# A nanobody against flagellar protein FlbD

The target is flagellar protein FlbD from a Planctomycetota bacterium.

Target sequence: MIVLHRLNGDEFTVSAHAIESLEASPDTRITLINGKQLYVQEDVDMVRTAVLDWYRLVHRPDIYDRPVGGGV

Starting nanobody, numbered sequentially along the chain: QVQLQESGGGLVQAGGSLTLSCAVSGLTYSINRNGWFRQAPGKEREFVAAISAKTGSTYYTDSVKGRFTISRDNAKNTVFLQMNSLKPEDTAVYYCAAFVLKPSRDYPGYNLEKYWGQGTQVTVSS

Predicted structure:
């Protein structure tokens, strides 16, 4: 899941897998795989980076290490 | 840090017009949008209008669409709200806002940071 923001500033979460396409028109328009369209504050590059970061996290779950204090 | 100062509020008769302005100053970290919000006595702060700092695209709440116009002077870093056909229900403290997207360290995506001015009173008499 990635966190994006509506044009009025409201936060929402969307599945990276659900994003079919991105385009600027003139705000960033996200087309979901079900055909639904969303407008967000993030630029196309920002959304693309967020999607990339999600896939990196899925393949590298230890990037967000837990505090070590209890076992060491 | 971004700082915002509103001006242009006051008392006006119903059907009248006012122009609010908002001077934006301080260190600017890629402002995404400027906006106006308002808060009537005893009510929650509500969204009024926003404008993209990059594209100039505008977005309005339904109750003001066609009566209010948001604009931005990029050279002076100043945001305006032209309010026409004012109604008593438009009476509120109006707040200028700046929206800044910063990368999150906690999750994929961005944090939206909201910066507020001090507010300017608009009073519309019948």
């Amino acid at each position: 899941m990635i966190v994006l923001h509506r044009l009025n500033g409201d936060e929402f979460t969307v599945s990276a897998h659900a994003i079919e396409s991105l385009e600027a028109s003139p705000d960033t328009r996200i087309t979901l795989i079900n055909g639904k369209q969303l407008y967000v504050q993030e630029d196309v590059d920002m959304v693309r980076t967020a999607v990339l970061d999600w896939y990196r996290l899925v393949h590298r779950p230890d990037i967000y290490d837990r505090p070590v204090g209890g076992g060491v | 840090q971004v700082q915002l100062q509103e001006s242009g509020g006051g008392l006006v008769q119903a059907g009248g017009s006012l122009t609010l302005s908002c001077a934006v100053s301080g260190l600017t970290y890629s402002i995404n949008r400027n906006g106006w919000f308002r808060q009537a006595p005893g009510k929650e702060r509500e969204f009024v209008a926003a404008i993209s700092a990059k594209t100039g695209s505008t977005y309005y709440t339904d109750s003001v669409k066609g009566r209010f116009t948001i604009s931005r002077d990029n050279a002076k870093n100043t945001v305006f709200l032209q309010m026409n056909s004012l109604k008593p229900e438009d009476t509120a403290v109006y707040y200028c806002a700046a929206f800044v997207l910063k990368p999150s360290r906690d999750y994929p995506g961005y944090n939206l940071e909201k910066y507020w001015g001090q507010g300017t009173q608009v009073t519309v008499s019948s």

All structures and changes in binding described here come from prediction, not from experiment.

## Step 1: F99→Y

F99→Y, in CDR3, ranks worse than the starting design, which remains the baseline. Phenylalanine lies against target N8 and G9, whereas tyrosine only grazes target Q41. The binder gains a backbone hydrogen bond from Y110 to target V3, but its F47 leaves target N8 and its S57 loses a hydrogen bond to target D27. The added hydroxyl may prevent the ring from settling against the target loop.

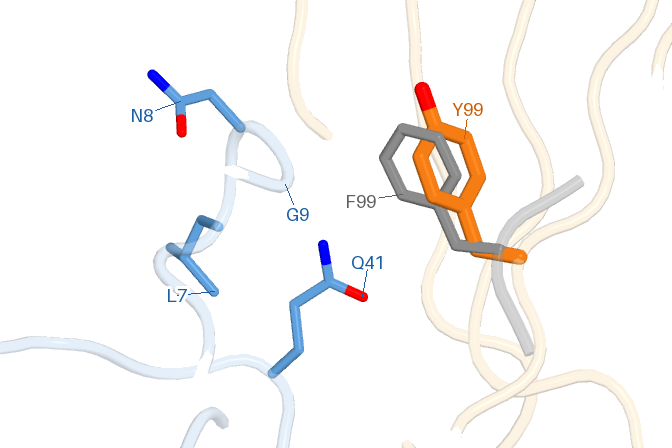
F99→Y beside target L7, N8, G9 and Q41, with the old side chain gray, the new one orange and the target's residues blue. Here and below, any dashes link polar atoms that lie close in one sampled model; the text goes by what most predictions agree on, which may be fewer bonds.

## Step 2: G109→S

The CDR3 mutation G109→S is expected to reduce affinity and is dropped. Serine, like glycine, makes only marginal contact with target V3 and A50. Binder R33 and K114 pick up contacts, but three CDR3 residues lose packing: L101 with target H5, Y107 with target V3 and P108 with target L57. Glycine may permit a loop shape that serine disturbs.

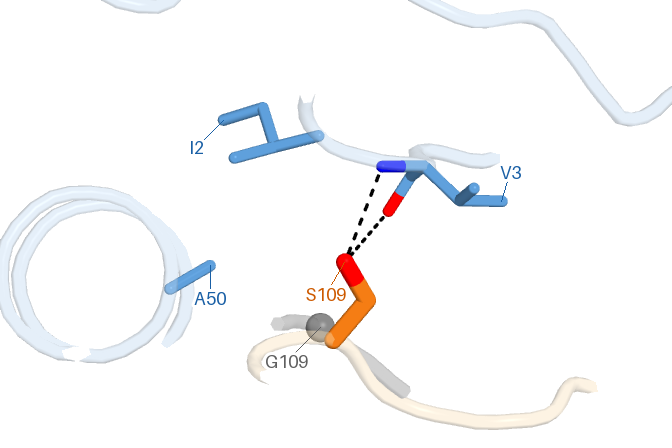
G109→S with target I2, V3 and A50.

## Step 3: L112→H

With L112→H, also in CDR3, the design ranks worse, and leucine stays. Leucine rests against target H5, G9 and Q41. The histidine variant yields no reliable model of the complex, so its contacts cannot explain the result.

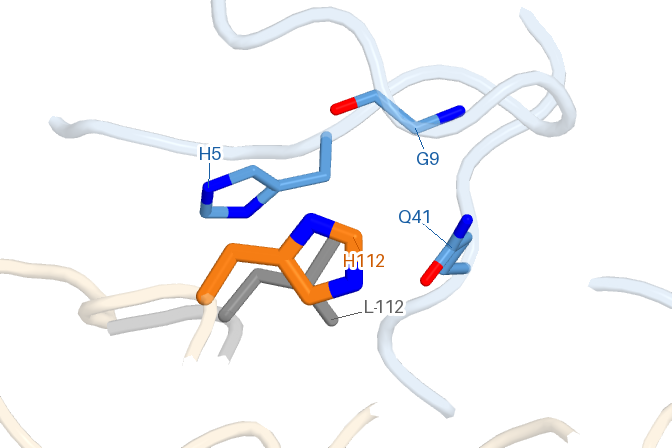
L112→H with target H5, G9 and Q41.

## Step 4: S57→H

Lower affinity is expected from S57→H in CDR2, so the baseline is unchanged. Serine hydrogen-bonds to target D27, while histidine instead leans on target P26 and D27. Binder Y59 takes up a hydrogen bond to the aspartate, and binder K114 reaches target G9. These additions apparently do not make up for replacing a small, well-placed hydroxyl.

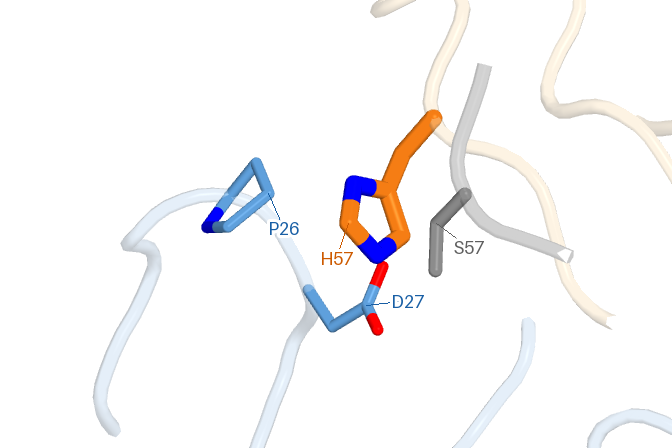
S57→H with target P26 and D27.

## Step 5: N111→Y

N111→Y, in CDR3, ranks better and becomes the baseline. Both side chains merely brush target H5. The difference appears next door, where binder Y110 gains a backbone-to-backbone hydrogen bond with V3 in a target strand. Tyrosine may help position the loop, although the same bond appears in step 1 and so does not guarantee an improvement.

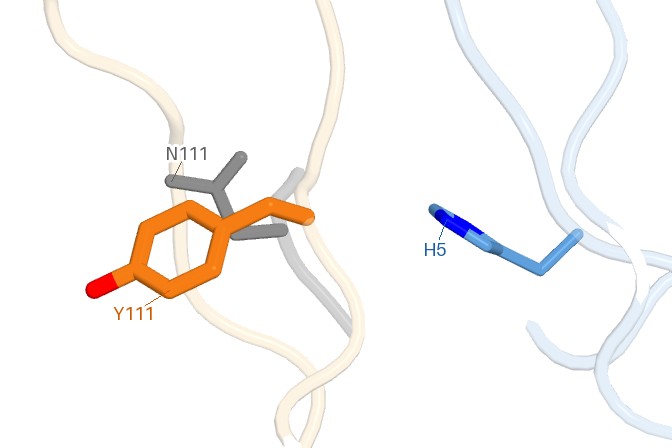
N111→Y with target H5.

## Step 6: Y107→T

Y107→T, in CDR3, is expected to reduce affinity and is not kept. The tyrosine ring covers target V3, whereas threonine holds no lasting contact with the target. Binder L112 and K114 gain packing on target Q41 and G9 respectively, but this does not seem to compensate.

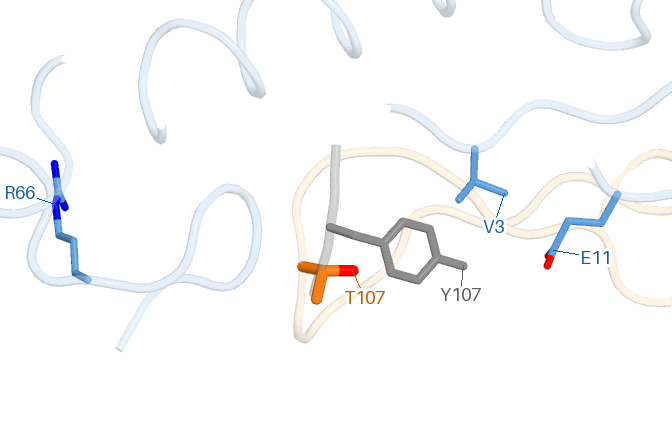
Y107→T with target V3, E11 and R66.

## Step 7: Y107→V

The Y107→V variant ranks worse than the baseline, so tyrosine remains. Valine is nonpolar but scarcely reaches target V3. New hydrogen bonds from binder L112 to target H5 and from binder K114 to target G9 do not rescue it. Together with threonine, it suggests that this position needs the reach and broad face of a larger side chain.

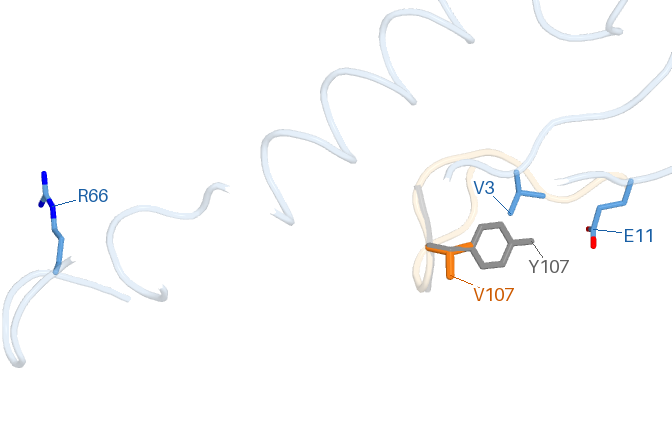
Y107→V with target V3, E11 and R66.

## Step 8: R33→K

In CDR1, R33→K ranks worse and is discarded. Lysine preserves arginine's salt bridge with target D27 and its packing on target Q41, and it adds contact with target L7. Binder N32 and Y59 gain hydrogen bonds, but binder S57 loses its bond to target D27, L101 leaves target H5, and P108 loses its backbone bond with target V3. Charge alone appears insufficient, and arginine's shape may help align the wider interface.

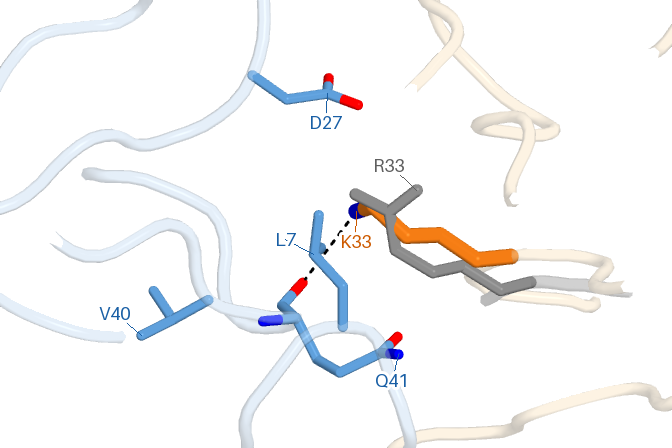
R33→K with target L7, D27, V40 and Q41.

## Step 9: G109→S

On the baseline carrying Y111, G109→S is expected to reduce affinity, and glycine is retained. Serine now packs against target A50 and hydrogen-bonds to target D53, while binder Y107 gains contacts with target M1, W54 and L57. However, binder P108 loses W54, L57 and its backbone bond with target V3. Both serine models disturb this proline, which supports a role for glycine in seating it.

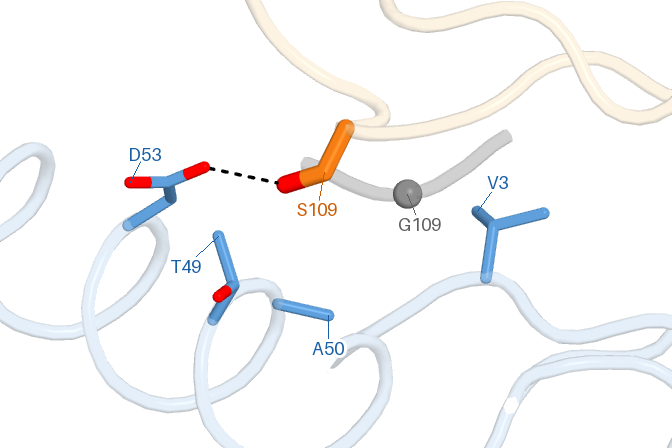
G109→S with target V3, T49, A50 and D53.

## Step 10: P103→R

P103→R, in CDR3, is expected to enhance affinity greatly and is carried forward with Y111 as the new baseline. Proline makes no persistent contact with the target. Arginine reaches the target helix, where it lies along T49 and forms a salt bridge with D53. It also approaches the positively charged target R56, but the new attractions evidently outweigh any repulsion in the model.

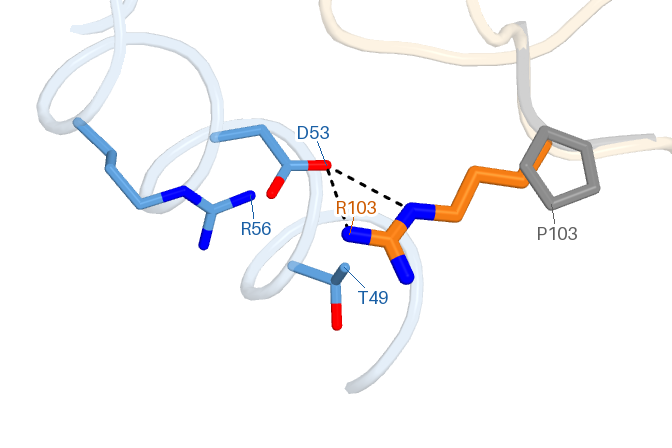
P103→R with target T49, D53 and R56.

## Step 11: R103→G

R103→G ranks far worse, and arginine stays. Glycine gives up both the packing on target T49 and the salt bridge with target D53. Since glycine also lacks proline's ring, the gain in step 10 probably comes from the arginine side chain and not simply from freeing the backbone.

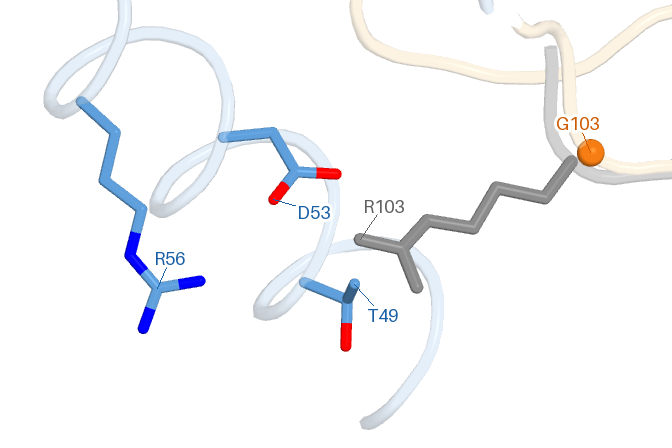
R103→G with target T49, D53 and R56.

## Step 12: Y110→K

A large loss of affinity is expected for Y110→K in CDR3, which is set aside. Tyrosine packs against target E42 and M46, hydrogen-bonds to the M46 backbone, and pairs its own backbone with target V3. Lysine keeps only the M46 packing and forms no salt bridge with E42. Despite new contacts from binder N32 and K114, binder R103 loses its bridge to target D53 and P108 leaves target I2. The aromatic residue seems to anchor much of the loop.

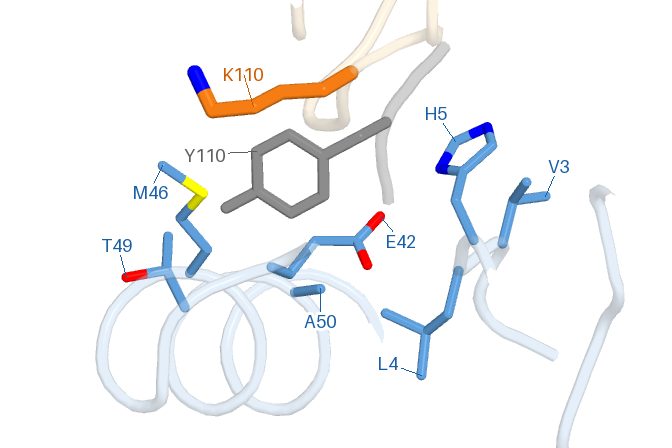
Y110→K with target V3, H5, E42, M46 and A50.

## Step 13: L112→H

Applied to the baseline with R103 and Y111, L112→H ranks far worse and is not adopted. Histidine retains leucine's packing on target H5 and G9 and adds a hydrogen bond to target Q41. Elsewhere, binder R33 trades its salt bridge with target D27 for a hydrogen bond to the target L7 backbone, and binder T55 engages target P26 and D27. Binder F47 and F99 lose contact with target N8 and G9 respectively. The polar ring may shift how the whole nanobody sits.

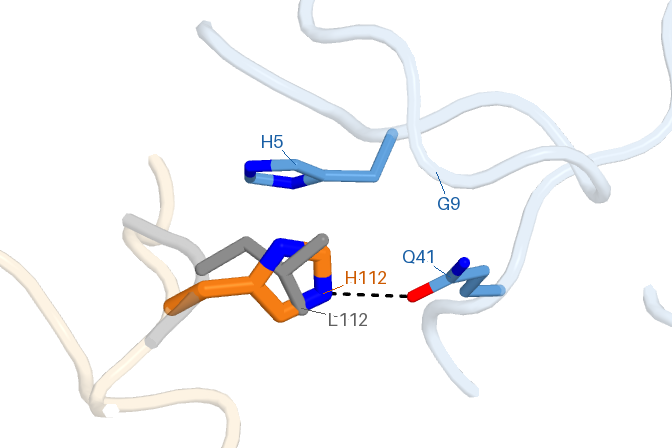
L112→H with target H5, G9 and Q41.

## Step 14: R103→Y

R103→Y is expected to reduce affinity sharply, leaving the baseline as it is. Tyrosine hydrogen-bonds to target D53 but loses the salt bridge and the packing on target T49. Binder Y110 also loses its contact with target E42 and its hydrogen bonds to target V3 and M46. Comparison with proline, glycine and tyrosine suggests that a long, positively charged side chain suits this site best.

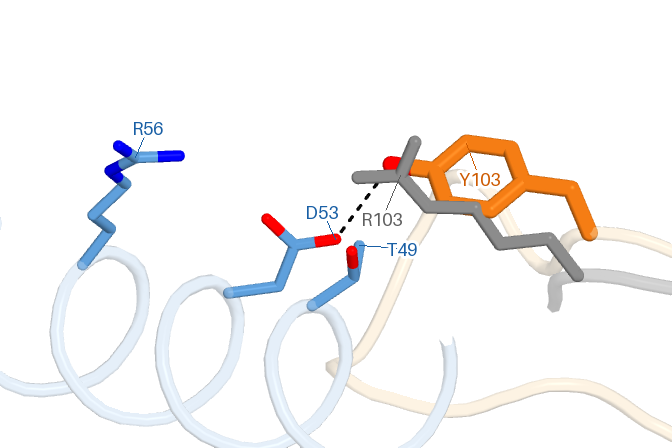
R103→Y with target T49, D53 and R56.

## Step 15: Y59→F

Y59→F, in CDR2, ranks about level with the baseline, which keeps its tyrosine. Either ring rests on target L7, and no other contact changes. The hydroxyl appears dispensable here.

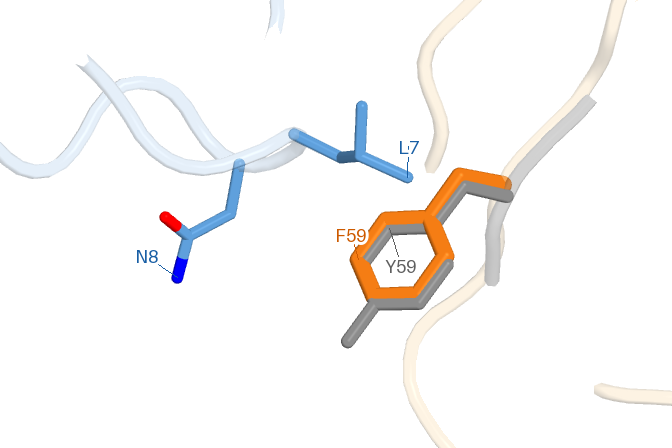
Y59→F with target L7 and N8.

## Step 16: K54→N

With K54→N in CDR2, the design ranks far worse, so lysine is kept. Lysine forms a salt bridge with target D43, whereas the shorter, neutral asparagine makes no stable contact. The backbone of binder G109 gains a hydrogen bond to target D53, but binder L101 leaves target M46, P108 leaves target I2, and Y110 loses its backbone bond with target V3. The salt bridge may therefore help hold CDR3 in place as well.

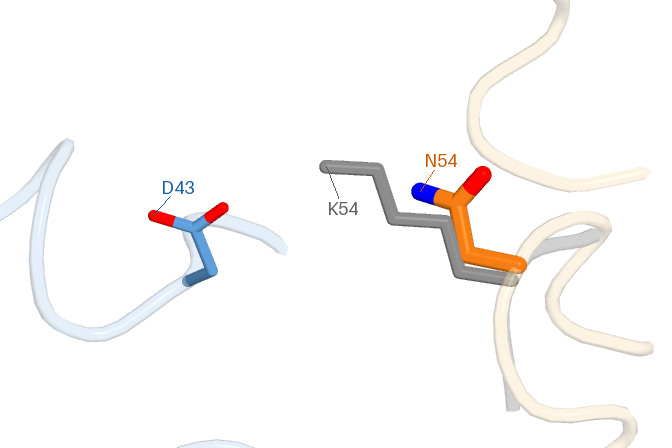
K54→N with target D43.

## The final design

The best design overall carries P103→R/N111→Y. It ranks far better than the start, and its interface is predicted with confidence.

Final sequence: QVQLQESGGGLVQAGGSLTLSCAVSGLTYSINRNGWFRQAPGKEREFVAAISAKTGSTYYTDSVKGRFTISRDNAKNTVFLQMNSLKPEDTAVYYCAAFVLKRSRDYPGYYLEKYWGQGTQVTVSS

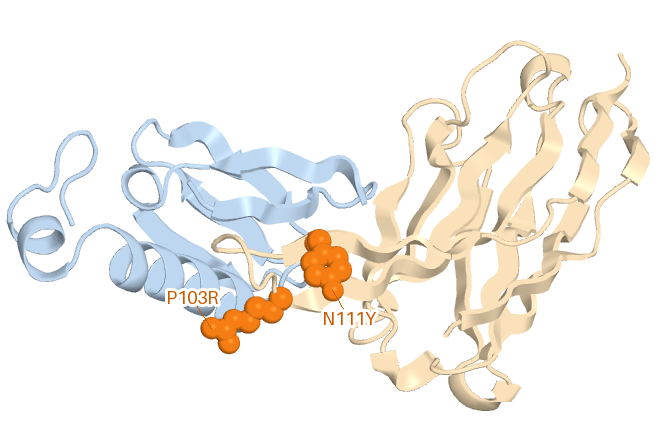
The whole final complex, with the target pale blue, the binder pale orange and the side chains of P103→R/N111→Y as orange spheres.

## What FlbD wants from a binder

The predictions favor long, positively charged side chains facing three target aspartates: binder R33 at D27, K54 at D43 and R103 at D53. At position 33, even lysine falls short of arginine. Beside it, the small hydroxyl of binder S57 is preferred to histidine.

CDR3 supplies most of the modelled packing. Binder P108 and Y110 bond through their backbones to target V3 while covering the neighboring helix. The predictions favor aromatic rings at binder positions 107 and 110, glycine at 109, and tyrosine over asparagine at 111, whose benefit seems indirect. Nonpolar F99 and L112 suit the target surface around H5, N8 and G9, with the untested binder F47 and L101 packing nearby. Either tyrosine or phenylalanine serves at binder position 59, against target L7.

The predictions disfavor removing those charges, replacing Y107 or Y110 with the nonaromatic residues tried, and adding polar groups at binder positions 99, 109 or 112. A new local hydrogen bond tends not to pay when established contacts elsewhere are lost.